# Design review: a minibinder for an aminomethyltransferase folate-binding domain

The binder covers a largely hydrophobic surface formed by two helical stretches and the neighbouring strand and loop residues. This surface belongs to the target, an aminomethyltransferase folate-binding domain-containing protein from Betaproteobacteria. All structures and binding effects here are computed, and confirming them would take experiments.

Target sequence: MIERHSAIAALLAQASEAHQMAHSTVTISERRPLTILQVSAFGSTQQETAAALSSILNINLPSPNQMTSNAILSVRLLGPGIWQIVGDLYATIQAQALRVALSGLASVVDLSHARTAIVVSGAAAQRTLNKFCSLDLALEHFGVGAATNTRVGHIGMTLTRGSDELTFELLVFRGYAEHVLEALLEAGAEFGLRVEP

Starting binder, 82 residues: SDEAFELVEKILEIEPDSEEIFEELLRLLEQLLADYDDPRARQIKERIEQFKKSKASDEERRRAGRRLMAIVIFYWAEKAAQ

Computed backbone of the complex, before any changes:
């Protein structure tokens, strides 16, 4: 296991001590360690890249604004020919294997050190996110398995509704992660907030 | 294990530019898969056997070797996580 310094570890630890509510309705945590690989097909190679990825990952690739998962990873389609592979993976080894297999078809970039994953879960998770996110997060519009790029103010992020209806994950640029966490702590405070370090 | 990690790193260094090097790659992939017999592992092993019997060009072998390397490494990573 490679130890990684979280952009938000100090703030999480501090907030965890301050927010120890016995019956919280929203929990904020960080998902780590986490590998994030982005595969970007070159102009004319989208279908060939998709076929290769599906075969290599042994997973059906997602439709737009969706994610698909197996036991150890998820895949998100961020745009035409752009896939994000997220999981607890052997990033260096798997990134190199993809670069070799997709040579001439796609670029592969390891974003694990450039993003922070903030998890917002619980009965009040959606309401917490609605306080600063303008997307319609109702289940009929953003169901389980939904994944989208979005903006909160000027901060871009990938937002997913993961394995269940009450759990959201935000992948934010590392440099904005502390600001996003501060906003989430403020938004969640009225609902009974728990923070995991 | 440490032994499996070393084998994976050795596999990643192989450029299957010739029939001899391609055959060595296939042998190492089989070694990495040796302890697995679930349906996916059997499917991969069968693909390896098919390539051993095929008469492919050097370019076709190179592409197949690179694809198969990635398939096996991702399979192995999934099993190591369990």
């Amino acid at each position: 296991m490679i130890e990684r310094h979280s952009a938000i570890a100090a703030l999480l630890a501090q907030a965890s001590e301050a927010h120890q509510m016995a019956h919280s309705t929203v929990t904020i945590s960080e998902r780590r360690p986490l590998t994030i690989l982005q595969v970007s097909a070159f102009g004319s190679t989208q279908q060939e890249t998709a076929a290769a990825l599906s075969s290599i990952l042994n997973i059906n690739l997602p439709s737009p604004n969706q994610m698909t998962s197996n036991a150890i990873l998820s895949v998100r389609l961020l745009g035409p020919g752009i896939w994000q592979i997220v999981g607890d993976l052997y990033a260096t080894i798997q990134a190199q294997a993809l670069r070799v297999a997709l040579s001439g078809l796609a670029s592969v970039v390891d974003l694990s050190h450039a993003r922070t994953a903030i998890v917002v879960s619980g009965a009040a998770a959606q309401r917490t996110l609605n306080k600063f996110c303008s997307l319609d997060l109702a289940l009929e519009h953003f169901g389980v398995g939904a994944a989208t790029n979005t903006r909160v103010g000027h901060i871009g992020m990938t937002l997913t509704r993961g394995s269940d209806e009450l759990t959201f994950e935000l992948l934010v640029f590392r440099g904005y992660a502390e600001h996003v966490l501060e906003a989430l702590l403020e938004a969640g405070a009225e609902f009974g907030l728990r923070v995991e370090p | 294990s440490d032994e499996a990690f070393e084998l994976v790193e050795k596999i990643l260094e192989i450029e299957p530019d010739s029939e001899e090097i391609f055959e060595e790659l296939l042998r190492l992939l089989e070694q990495l898969l040796a302890d697995y017999d679930d349906p996916r592992a059997r499917q991969i092993k069968e693909r390896i056997e098919q390539f051993k019997k095929s008469k492919a060009s050097d370019e076709e072998r190179r592409r197949a070797g690179r694809r198969l390397m990635a398939i096996v490494i991702f399979y192995w990573a999934e099993k190591a996580a369990q």

Binder helix 4 makes most of the starting interface, lying across target I56 and A97 and reaching Y90. Helix 1 rests against target I93, while helix 3 meets the rim at target S55 and N58. Each variant is built on and compared with the baseline, the best design so far, and its replacements carry forward only if it improves on that design.

## The centre, around target I56 and A97

The binder bearing I73W and F74S is predicted to underperform the baseline by a wide margin. On helix 4, I73 ordinarily contacts target A97, and F74 sits among target I56, L57, L73, Q94 and L98. The variant cannot be placed reliably. Serine probably leaves that pocket empty, and tryptophan may crowd its edge.

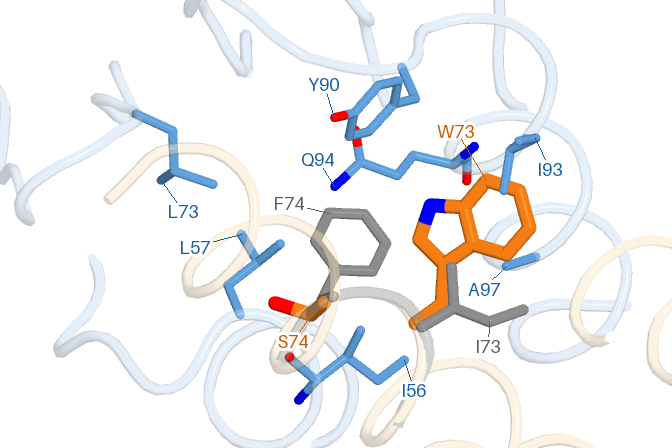
F74S and I73W overlaid on the baseline pose near target I56, L57, L73 and A97, with old side chains gray, new ones orange and target residues blue. Only one of the repeated predictions is pictured each time, with dashes for its possible hydrogen bonds; the text goes by what most predictions agree on, which may be fewer bonds.

Combining F5V and A70D yields a binder expected to grip far less firmly than the baseline. F5 on helix 1 had covered target I93, and A70 on helix 4 lay against target I56 and A97. No dependable complex emerges, plausibly because burying a carboxylate there is costly, although the missing phenyl ring may also matter.

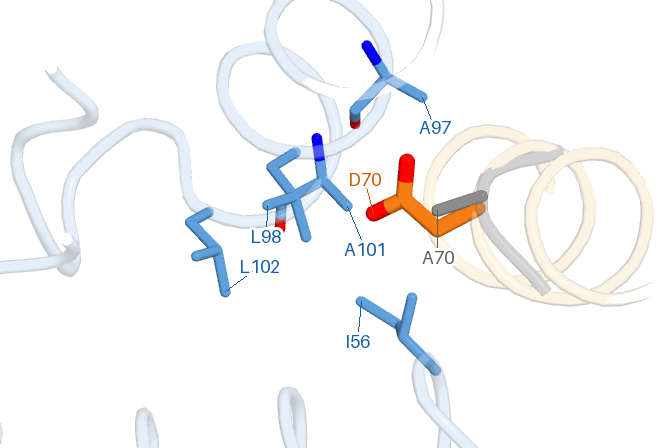
A70D overlaid on the baseline pose, with target I56, A97, L98, A101 and L102.

For I71M with A77I against the baseline, the predicted advantage goes to the variant. Both helix 4 positions keep their target partners, I56 for M71 and Y90 and Q94 for I77. Binder E78 gains target A71, while binder V8 and A80 lose target I93 and Y90, respectively. Flexible methionine or larger isoleucine may fit the same surface more fully, but the contacts do not settle this. Both replacements enter the baseline.

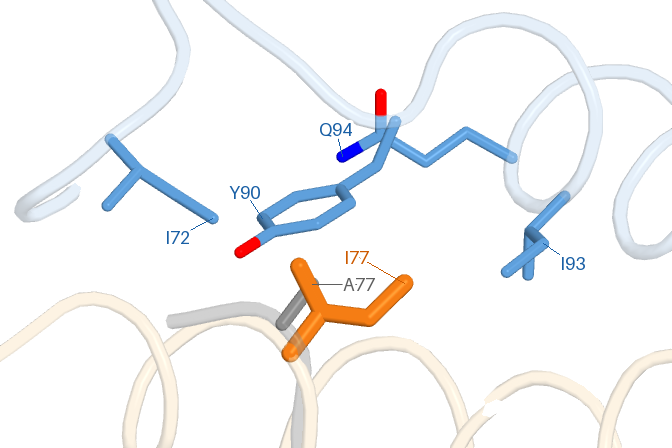
A77I beside target I72, Y90, I93 and Q94.

The E9K, A70I form is modelled to hold the target much less tightly. On helix 1, E9 rests on target I93, which lysine only grazes. Isoleucine at 70 keeps target A97 but trades I56 for V100 and A101, and binder I73 loses target A97. The branched side chain may prop helix 4 out of position.

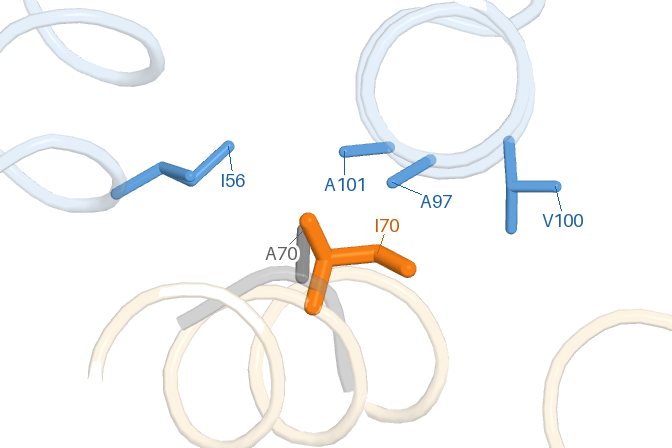
A70I among target I56, A97, V100 and A101.

## The S55 rim and the Q94 pocket

The variant carrying R40F and R66Q falls short of the baseline in predicted binding. R40 on helix 3 donates hydrogen bonds to the target backbone at S55 and I56, as R66 on helix 4 does at V100. F40 still touches target N58 and Q66 still touches V100, but those bonds disappear, a likely source of the loss.

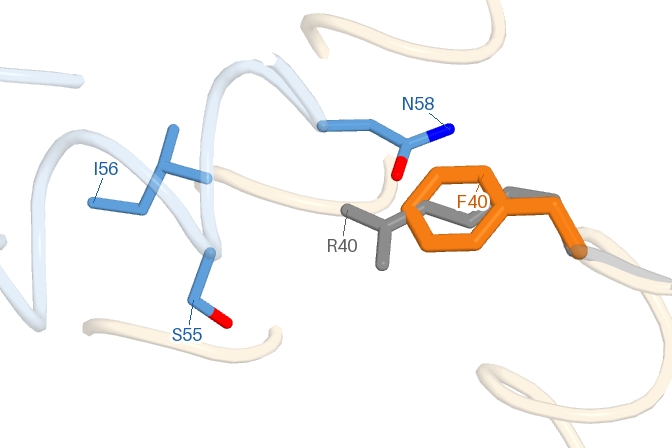
R40F beside target S55, I56 and N58.

Together, R63N, R66Y and F74Y on helix 4 yield a binder predicted to grip more firmly than the baseline. N63 gives up a glancing contact with target E48, and Y66 lies on target V100 without arginine's backbone bond. Y74 retains the pocket contacts and adds a hydrogen bond to target Q94. Binder V8 and W76 also engage target I93 and Y90, respectively, and the binder L12 backbone bonds to target Q96, while binder E9 leaves I93.

Tyrosine plausibly suits a hydrophobic pocket with a polar edge, though its contribution is not isolated. All three replacements carry forward.

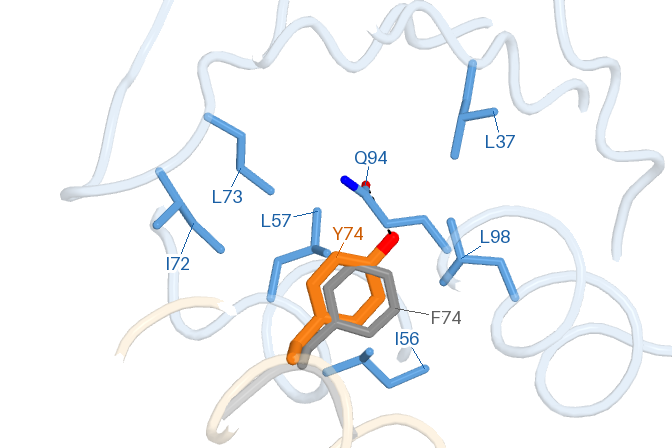
F74Y among target L37, I56, L57, I72, L73, Q94 and L98.

For R40Q with I73T, the computed advantage lies heavily with the baseline. Q40 reaches target N58 but makes neither backbone bond at the rim. T73 stays on target A97, bringing a hydroxyl to a nonpolar contact. Binder L12 also loses its bond to target Q96, and binder W76 leaves target Y90. Either replacement could contribute.

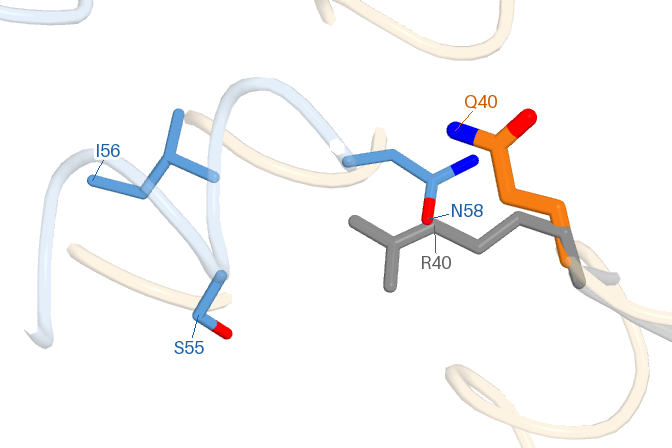
R40Q beside target S55, I56 and N58.

## The flank along target Y90, I93 and Q96

The L12A, Y66R, A81V form is expected to grip less tightly than the baseline. L12 on helix 1 spans target I93, Q96 and A97, whereas alanine scarcely reaches Q96. On helix 4, R66 keeps target V100 and V81 makes fuller contact with target I72, but I77 loses target Q94. The lost leucine coverage may outweigh anything valine adds.

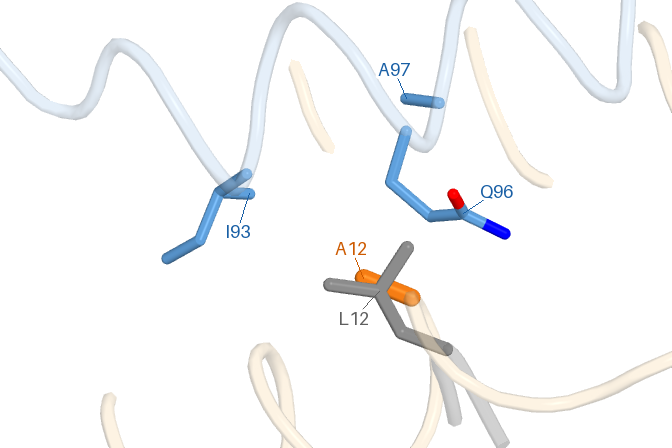
L12A facing target I93, Q96 and A97.

The binder bearing L12V and W76L underperforms the baseline in the predictions. Valine reduces the broad contact of L12 to a brush with target Q96, L76 on helix 4 loses tryptophan's hold on target Y90, and binder V8 leaves target I93. Both new side chains are hydrophobic, so the shortfall seems to be one of reach.

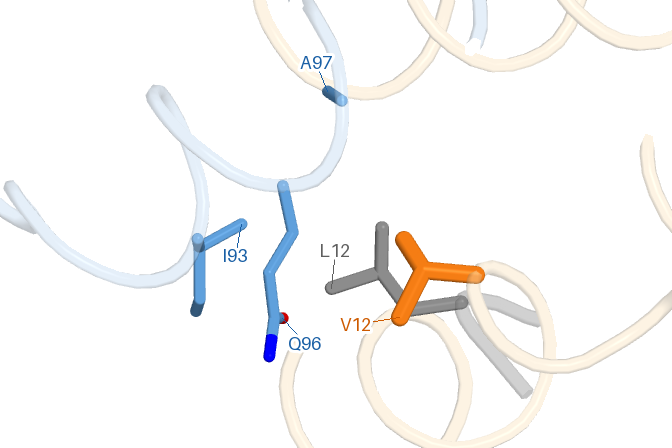
L12V facing target I93, Q96 and A97.

## The face around target A52, I56 and N58

Pairing R67K with Y74P gives a much weaker predicted grip than the baseline's. R67 on helix 4 ordinarily lies across target A52 and I56, and Y74 fills the pocket beside target Q94. The variant has no trustworthy bound arrangement. Proline is the likelier cause, since it removes the ring and hydroxyl and tends to break helices.

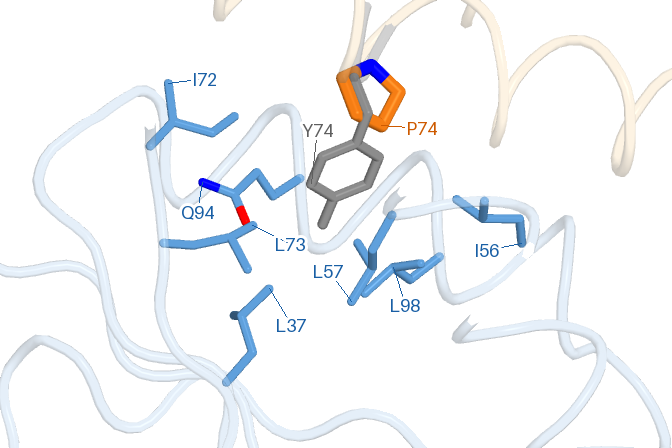
Y74P overlaid on the baseline pose, with target I56, L57, L73, Q94 and L98.

Between the R40H, I73L variant and the baseline, predicted binding favors the baseline. Histidine keeps target N58 but lacks the backbone bonds to S55 and I56. Leucine only skims target I93 and A97, where isoleucine sat against A97, and binder I77 loses target Q94. Length at 40 and shape at 73 may both count.

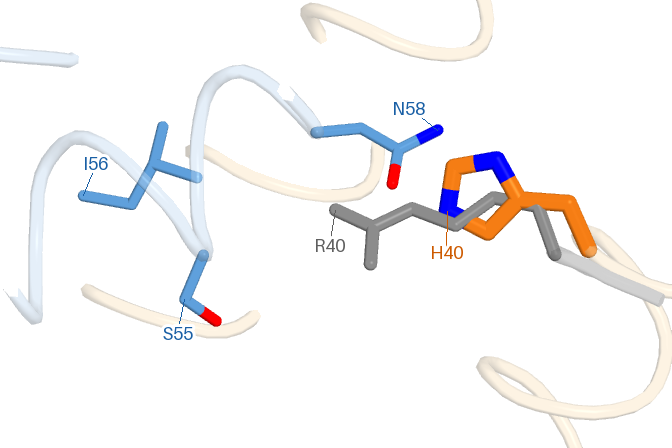
R40H beside target S55, I56 and N58.

The I21G, R67L, E78A form is modelled to grip about as tightly as the baseline. Position 21 on helix 2 has no consistent target contact either way. On helix 4, L67 keeps target I56 but loses A52, and A78 keeps target I72 but loses A71. The bonds from binder L12 to target Q96 and binder R40 to target I56 also vanish, suggesting neither is indispensable. These replacements are not retained.

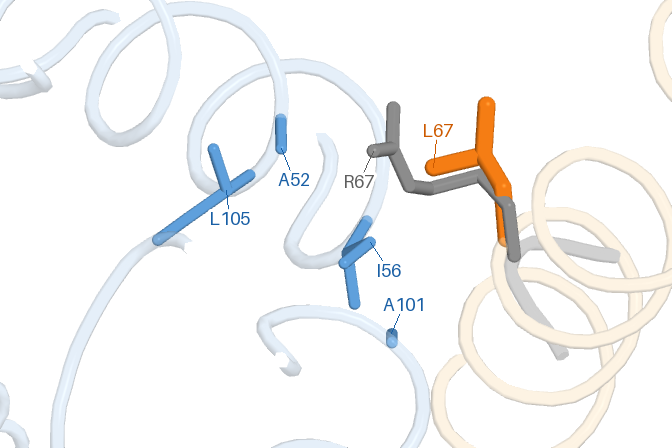
R67L near target A52, I56, A101 and L105.

The binder with R40L, R47K and A70V is predicted to fall far behind the baseline. On helix 3, R40 had bonded to the target's rim backbone and R47 to target S55, while A70 fitted against target I56 and A97. The variant's placement is uncertain. Leucine's side chain cannot form hydrogen bonds, and valine may be too bulky for the centre.

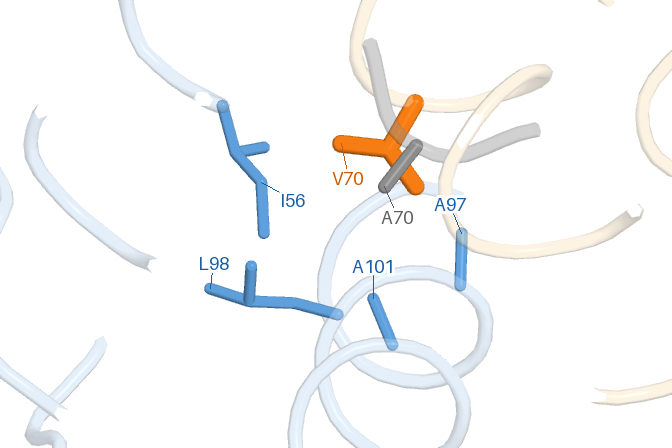
A70V among target I56, A97, L98 and A101.

R40Y with A70Y yields a binder expected to hold far less firmly than the baseline. Again there is no reliable complex from which to read new contacts. A ring probably cannot fit where alanine meets target I56 and A97, and tyrosine is unlikely to reproduce arginine's bonds at the rim.

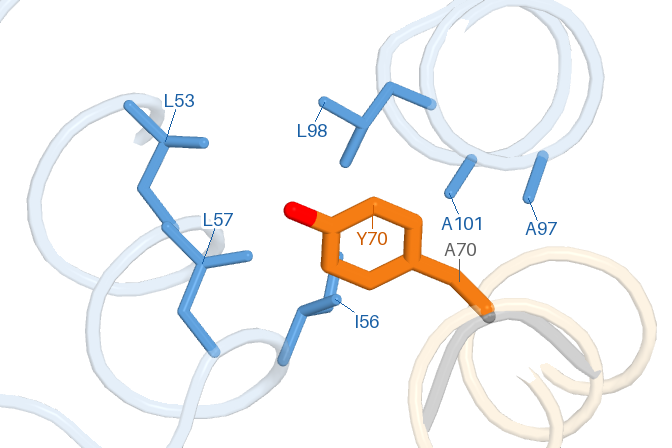
A70Y overlaid on the baseline pose, with target L53, I56, L57, A97, L98 and A101.

## The perimeter at target Y90, V100 and I72

For F5Y with R40Q, the modelled advantage goes to the baseline. Y5 preserves phenylalanine's contacts with target Y90 and I93. Q40 again keeps target N58 without the backbone bonds, and binder L12 loses its bond to target Q96. The penalty is smaller than for R40Q with I73T, suggesting that threonine carries its own cost or that Y5 partly compensates.

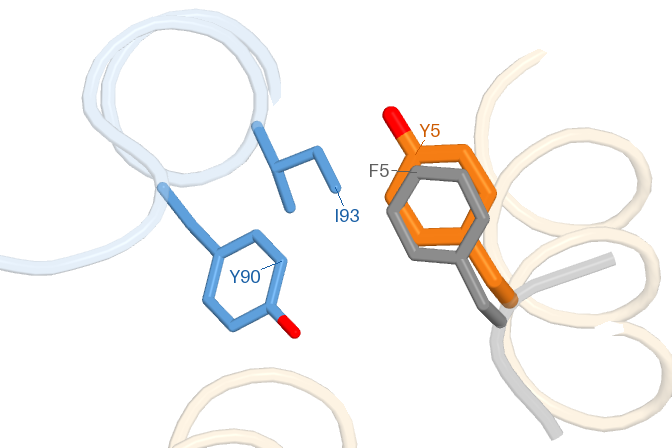
F5Y beside target Y90 and I93.

The L12H, Y66E, R67Q form is computed to grip much less tightly than the baseline. H12 retains only target A97, E66 puts a charge against target V100, and Q67 merely grazes target A52, I56, A101 and L105. Binder V8 and I73 lose their contacts, and the binder Y74 hydrogen bond shifts to the backbone of target Q94. More polar groups on these nonpolar patches may loosen the whole interface.

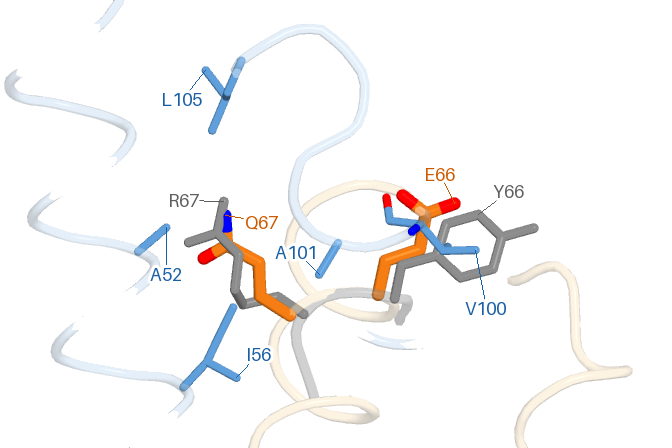
R67Q and Y66E near target A52, I56, V100, A101 and L105.

The binder bearing R67A, I73H and E78Q is predicted to underperform the baseline severely. The original residues touch target A52 and I56, A97, and A71 and I72, respectively, and the variant finds no dependable placement. Since positions 67 and 78 tolerate leucine and alanine, polar histidine at 73 is a reasonable suspect, though shortening position 67 may also uncover target I56.

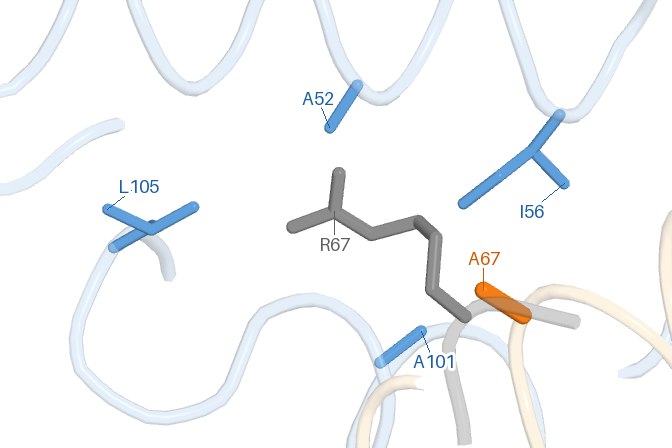
R67A near target A52, I56, A101 and L105.

## The whole interface

The best design carries R63N, R66Y, I71M, F74Y and A77I. It is predicted to bind far better than the starting binder, with a confidently modelled interface.

Final sequence: SDEAFELVEKILEIEPDSEEIFEELLRLLEQLLADYDDPRARQIKERIEQFKKSKASDEERRNAGYRLMAMVIYYWIEKAAQ

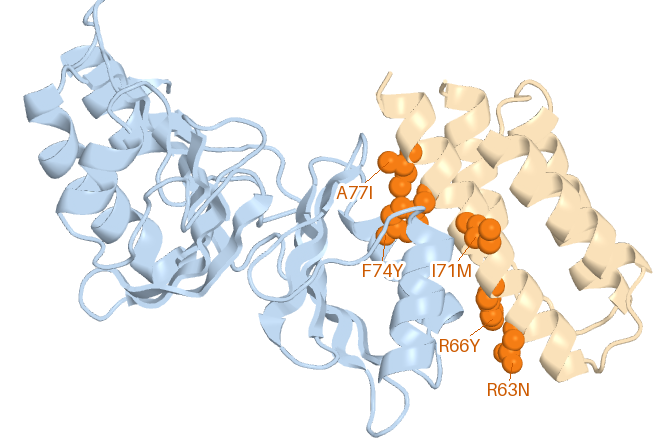
The final complex, with the target pale blue, the binder pale orange and side chains that differ from the start as orange spheres.

The predictions favor a closely seated helix 4. An aromatic residue at binder position 74 fills the pocket of target I56, L57, L73 and L98, with tyrosine also bonding to Q94. Beside it, small A70 and branched, hydrophobic I73 meet target A97. Binder Y66, M71, W76 and I77 extend the nonpolar coverage to target V100, I56 and Y90. At the edges, the models prefer leucine's reach at binder position 12 and arginine at 40 to bond to the target backbone, while positions 67 and 78 allow some latitude.

Because every variant combines replacements, these preferences are inferences. The predictions argue against bulk or charge at binder position 70, polar or reshaped side chains at 73, loss of the ring at 74, short or polar residues at 12, and giving up arginine at 40.